# Nanobody mutations against a Bradyrhizobium methyltransferase

Target, a class I SAM-dependent methyltransferase from Bradyrhizobium diazoefficiens: MTCAGKRKRERSWRIEYRAPADARATGLPAGSIDCAVSVETLEHIPKSDIAAIFKELRRIMRPDGLVLMQIDYGDHFKGFDPSISSFNFLTYSEGDWAPFQSRFQYVNRLRHSEYLQLFREAGFELLSDQPDRRPPEQDILRRLAPCFRGFSEEDLFTLGSLIVGRPADLPGSN

Starting nanobody (VHH): DVQLVESGGGLVQPGGSLRLSCAASESTLRLYAMAWYRQGPGEQRELVAVITREEELVYADSVKGRFTISRDNAKNMVYLLMSNLRPEDTAVYYCNRLFKEPWGQGTQVTVSS

The site consists mostly of target strands. The nanobody's CDR2 pairs backbone to backbone with target R9, R11 and W13, and reaches a hydrophobic patch at target C35, L66 and L68. CDR1 meets target Q130, while CDR3 lies near target Q70, D132 and L162. Numbering is sequential along each chain, with no antibody numbering scheme.

All structures and outcomes here are computed predictions, and none has been checked by experiment. Each round mutates the template, meaning the best nanobody so far.

## 1. T52F+V58I

Predicted affinity falls sharply with T52F+V58I. In the template's CDR2, T52 grazes target L68 and V58 rests against target W13 and C35. Both replacements are larger, so crowding is plausible, but the variant cannot be placed reliably on the target. The starting design remains the template.

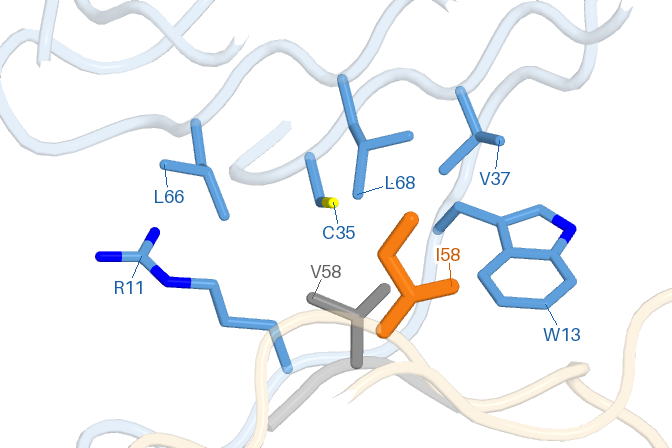
V58I laid onto the earlier pose near target W13, C35 and L68, with the old side chain gray, the new one orange and target residues blue. In every panel, a dashed line is a polar contact in that particular model; the text counts only contacts that most of the models share.

## 2. L31K+F99S

With L31K+F99S, predicted binding is stronger. CDR1 position 31 only brushes target Q130, before and after. In CDR3, F99 lay against target E40 and Q70, whereas serine hardly reaches Q70. Binder R53 loses its contact with target Q130, but binder R97 gains a backbone hydrogen bond to it, and binder K100 forms a salt bridge with target D72. Removing the ring may let CDR3 settle against these polar residues, though the two mutations cannot be separated. Both enter the template.

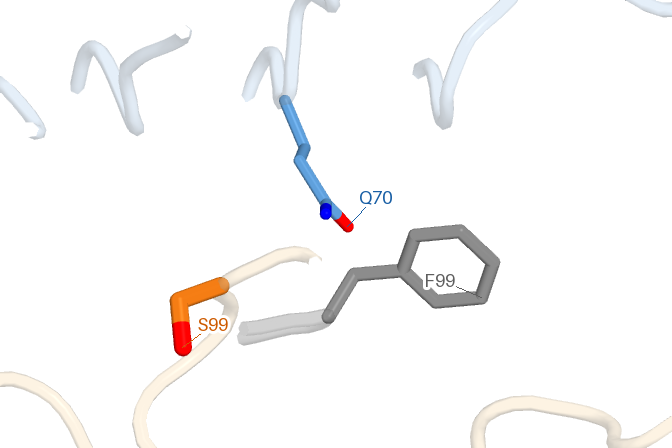
F99S beside target Q70, with the old binder laid onto the new pose.

## 3. L98G+S99T

L98G+S99T ranks higher. Glycine gives up the leucine's packing against target L162, while T99 now touches target D132. The nanobody repositions: its K100 gains a backbone hydrogen bond to target D132 and contact with L159, and its framework L47 reaches target V39. In exchange, binder E54 leaves target L127 and S128, and binder Y59 loses its backbone pairing with target W13. Glycine's small size and flexibility may help CDR3 follow the target surface. The pair is carried forward.

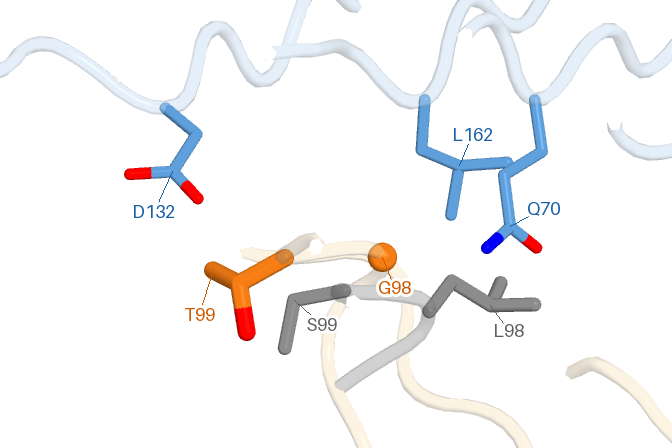
L98G+S99T with target Q70, D132 and L162.

## 4. Y32L+R97T

Y32L+R97T is predicted to be harmless, ranking about level with the template, which is retained. Leucine lies against target Q130 as the CDR1 tyrosine did. Position 97 in CDR3 bonds to the same residue through its backbone, which threonine supplies just as arginine does.

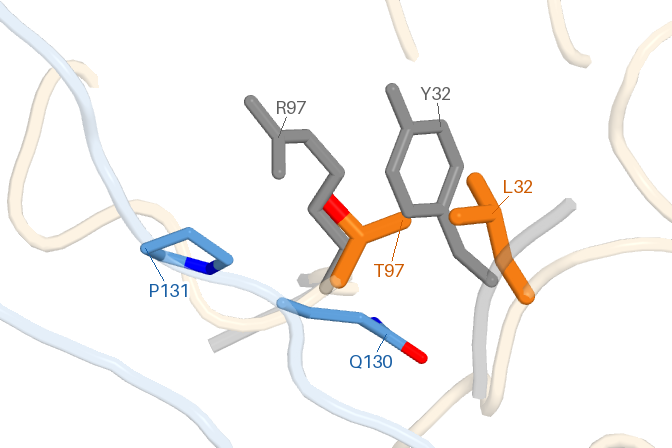
Y32L+R97T near target Q130 and P131.

## 5. L57Q+V58Y

Predicted binding is much weaker for L57Q+V58Y, and the pair is dropped. In this template, L57 lightly touches target R9 and V58 sits against target C35. No dependable complex emerges for the variant. A large, partly polar tyrosine may fit poorly where valine sat, but the glutamine could also contribute.

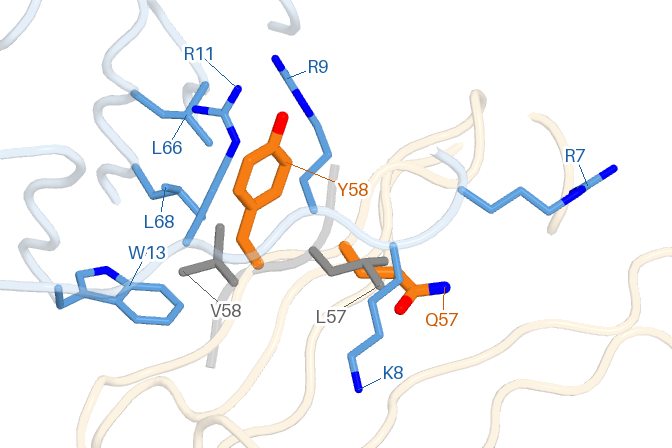
L57Q+V58Y among target K8, R9, R11, W13 and L68.

## 6. V58W+R97T

V58W+R97T ranks far lower, and the template stands. The variant's placement is too uncertain to tell what becomes of its contacts with target C35 and Q130. Since R97T was tolerated alongside Y32L, suspicion falls on the tryptophan, which is probably too bulky for the valine's space.

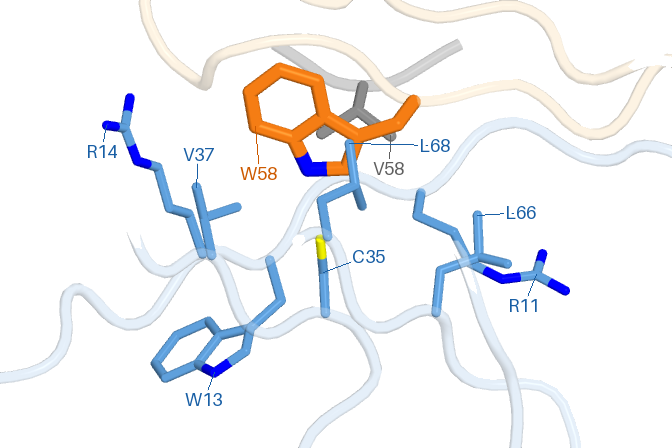
V58W with target W13, C35, V37, L66 and L68.

## 7. G98D+K100R

Predicted affinity drops steeply with G98D+K100R, so neither is kept. The template's G98 skims target S161 and L162, and its K100 forms a salt bridge with target D72 and a backbone bond to D132. The variant has no trustworthy binding position. Arginine preserves the positive charge, whereas aspartate brings a negative one near acidic target D132, a possible source of repulsion.

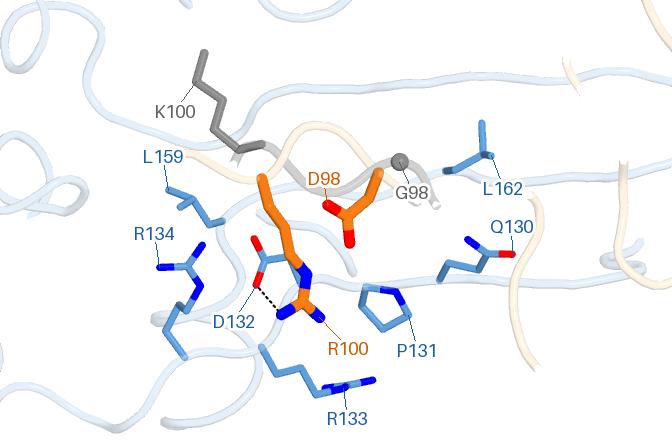
G98D+K100R near target Q130, D132, L159 and L162.

## 8. A33S+T52Y

A33S+T52Y is predicted to be harmful. In CDR1, serine keeps alanine's backbone bond to target Q130 and adds another hydrogen bond there. T52 scarcely reached target L66 and V164, while tyrosine lies against target L127 and S128 and bonds to the L127 backbone. Binder E55 also picks up target K6. These added contacts do not explain the decline, and the template is unchanged.

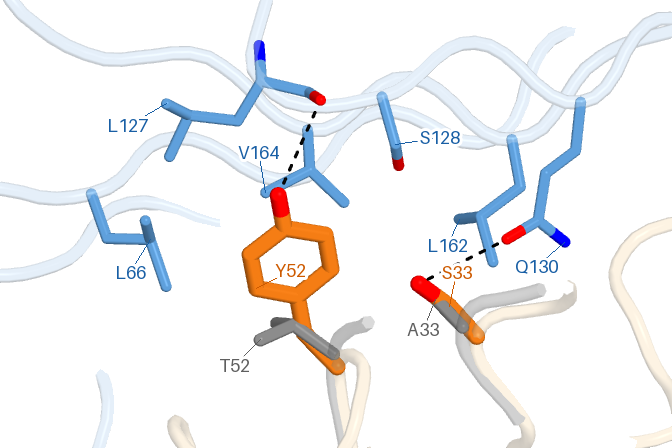
A33S+T52Y with target L127, S128, Q130 and V164.

## 9. Y59F+G98R

Predicted affinity is much lower with Y59F+G98R, which is set aside. CDR2 position 59 trades a faint contact with target R11 for faint ones with S12 and W13. R98 makes a salt bridge to target D132, but the nanobody moves: its T99 switches from target D132 to Q70, and its K100 loses the backbone bond to D132. The new charge pair may come at the cost of the loop's existing fit.

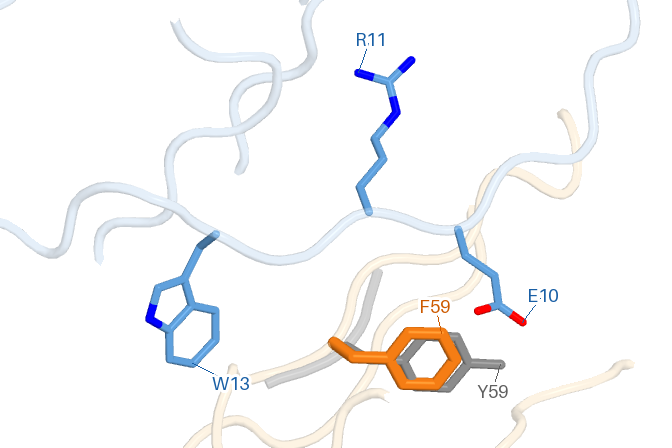
Y59F near target E10, R11 and W13.

## 10. A33L+Y59N

The A33L+Y59N variant ranks well below the template and is discarded. L33 retains the backbone bond to target Q130 and adds contact with L162. N59 hydrogen-bonds to target E10 and pairs with the backbone of R11 and W13, where tyrosine only grazed R11. The contacts look favorable and leave the large loss unexplained.

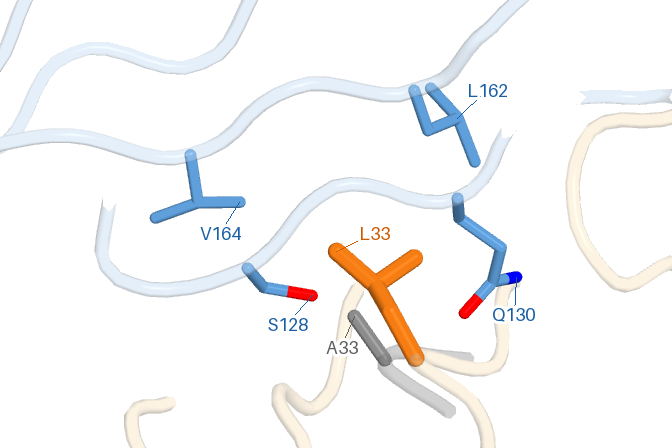
A33L beside target Q130, L162 and V164.

## 11. V58A+K100R

V58A+K100R is predicted to be very harmful, so the template stays. R100 reproduces the lysine's contacts with target D72, D132 and L159. A58 touches target W13 in place of C35, and binder Y59 and D61 gain backbone bonds to W13. Alanine may underfill the hydrophobic patch, although a cost from the arginine cannot be excluded.

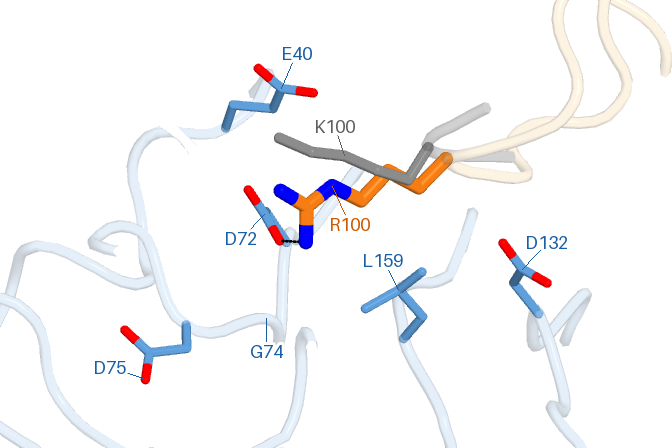
K100R among target D72, D132 and L159.

## 12. L57M+G98D

Predicted binding weakens greatly with L57M+G98D, and the pair goes no further. The template has only light contacts here, L57 with target R9 and G98 with target S161 and L162, and the variant cannot be positioned with confidence. Both G98D variants behave this way, which suggests that aspartate suits this spot poorly without clearing the methionine.

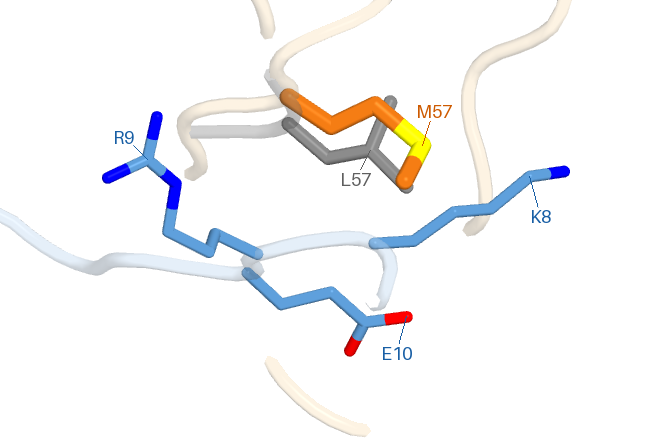
L57M beside target K8, R9 and E10.

## 13. E55D+K100R

E55D+K100R ranks lower and is not adopted. In CDR2, E55 had no consistent target partner, while D55 touches target K8 as the nanobody changes position. R100 again keeps the lysine's interactions, so these contacts offer no clear cause. The decline is milder than in round 11, hinting that V58A contributed there.

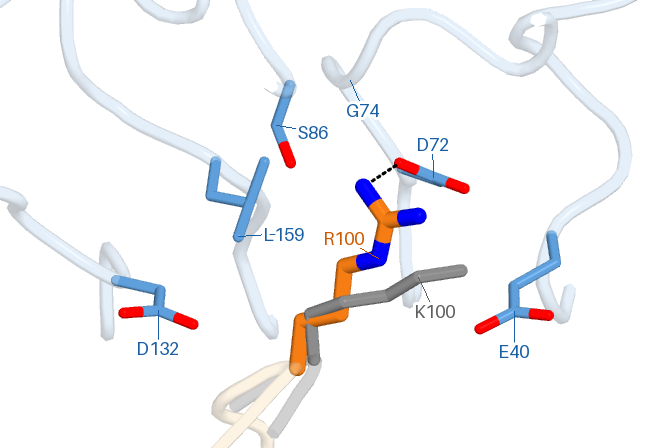
K100R with target E40, D72, D132 and L159.

## 14. T52V+T99R

Predicted affinity rises with T52V+T99R. Valine replaces threonine's hydroxyl with a methyl group and nestles against hydrophobic target L127 and V164. R99 turns a simple contact with target D132 into a salt bridge, despite the positive charge of target R134 nearby. Binder R53 also gains contact with target L127, and binder E55 and E56 engage target R9. Both mutations match their surroundings chemically, so either or both may account for the gain. This becomes the template.

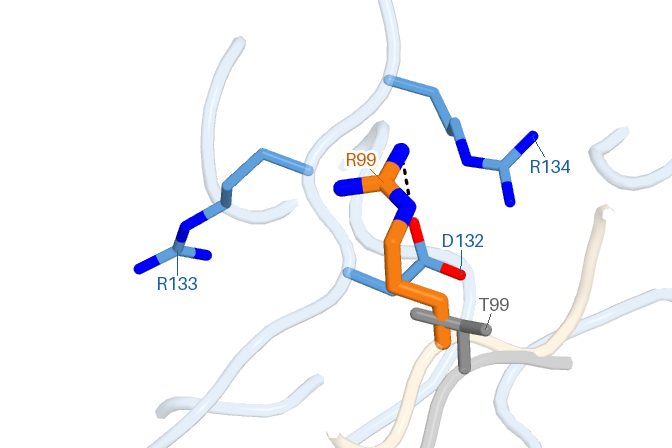
T99R with target D132, R133 and R134.

## 15. L57G+G98A

L57G+G98A ranks far lower and leaves the template in place. L57 now lies against target K8 and E10 and pairs with the backbone of R9 and R11, while G98 skirts target Q130, D132, S161 and L162. The variant has no reliable placement. Glycine could loosen the CDR2 strand, and even alanine might disturb the fit of CDR3.

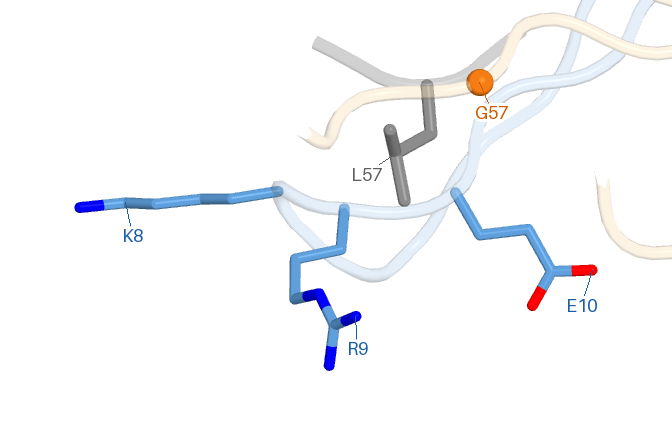
L57G next to target K8, R9 and E10.

## 16. G98K+E101W

With G98K+E101W, predicted binding is far weaker, and neither mutation is retained. K98 leans on target D132, and binder K100 loses its backbone bond there, as it did in the G98R variant. At CDR3 position 101, tryptophan keeps the backbone bond to target R134 but cannot form glutamate's salt bridge. Either loss could matter.

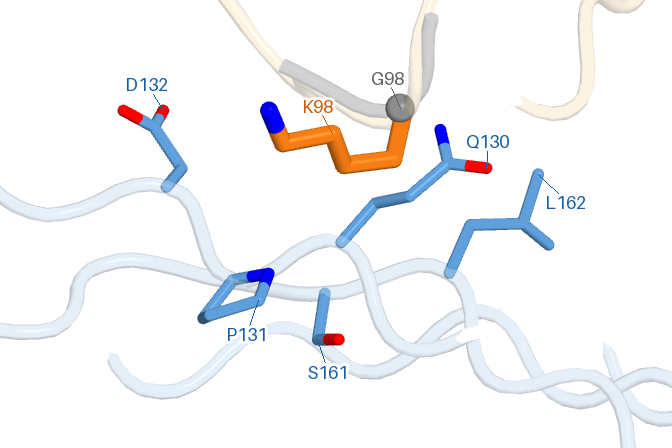
G98K among target Q130, D132, S161 and L162.

## 17. Y59M+R97G

Predicted affinity falls with Y59M+R97G, so the template holds. M59 preserves the contact with target E10 and the backbone pairing with R11, and G97 still bonds to target Q130. Binder E56 and E101 even gain contacts with target L66 and L159, respectively. The interface shows no obvious cause, though glycine might make CDR3 too mobile.

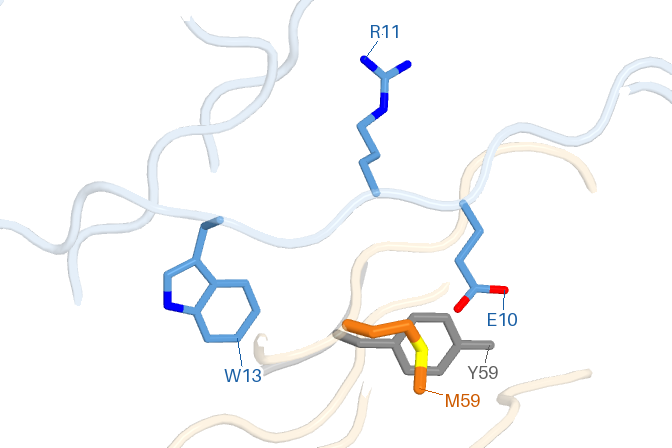
Y59M with target E10, R11 and W13.

## 18. Y59F+R99Y

Y59F+R99Y is predicted to be strongly harmful and is not kept. Y99 gives up the salt bridge with target D132 and turns to E40 and Q70. The CDR2 pairing changes register, with F59 bonding to target T2 in place of R11 and binder L57 to target A4. Binder L47 loses target W13 and V39, and binder V52 loses target L127. This broad rearrangement probably underlies the loss, though it cannot be assigned to one mutation.

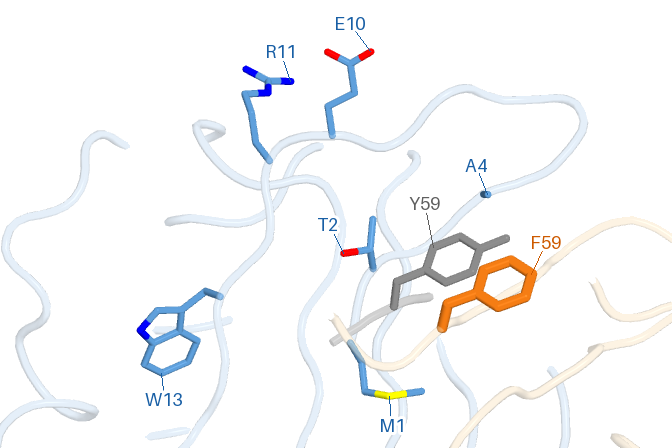
Y59F with target T2, A4, E10, R11 and W13.

## The best design

The template from round 14 is the best overall: DVQLVESGGGLVQPGGSLRLSCAASESTLRKYAMAWYRQGPGEQRELVAVIVREEELVYADSVKGRFTISRDNAKNMVYLLMSNLRPEDTAVYYCNRGRKEPWGQGTQVTVSS

It carries L31K+T52V+L98G+F99R relative to the start, ranks far higher, and has a confidently predicted interface.

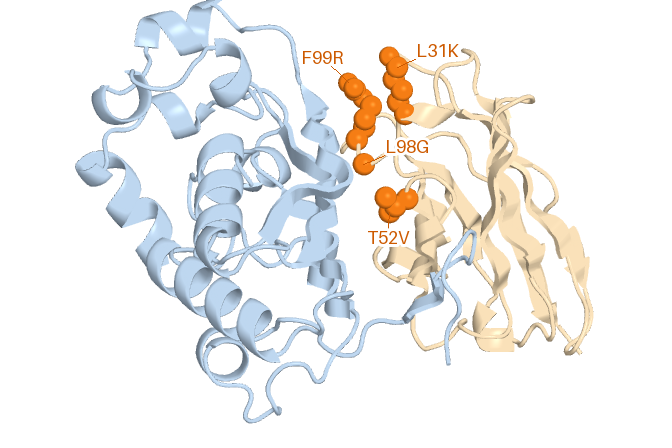
The final complex, with the target pale blue, the binder pale orange and side chains that differ from the start as orange spheres.

## What the target wants

Because mutations came in pairs, preferences at single positions are inferences. The predictions favor a CDR2 strand whose backbone at positions 55, 57 and 59 pairs with target R9 and R11, with binder E56 forming salt bridges to both arginines. Compact hydrophobic side chains suit the adjoining patch: binder V50 on target L68, V52 on target L127 and V164, and V58 on target W13 and C35. In the framework, L47 covers target W13 and V39, and Y37 hydrogen-bonds to target Q70.

In CDR3, the predictions favor glycine at 98 followed by complementary charges: binder R99 for target D132, K100 for target D72, and E101 for target R134. Target Q130 is held by backbone bonds from binder positions 33 and 97, and threonine at 97 with leucine at 32 appears tolerated.

The predictions argue against aromatic residues at 52 or 99, and against replacing L57, V58, Y59, K100 or the newly introduced G98, since every variant that did so ranked lower. Extra contacts alone are a poor guide, especially when they displace the backbone bond between binder K100 and target D132.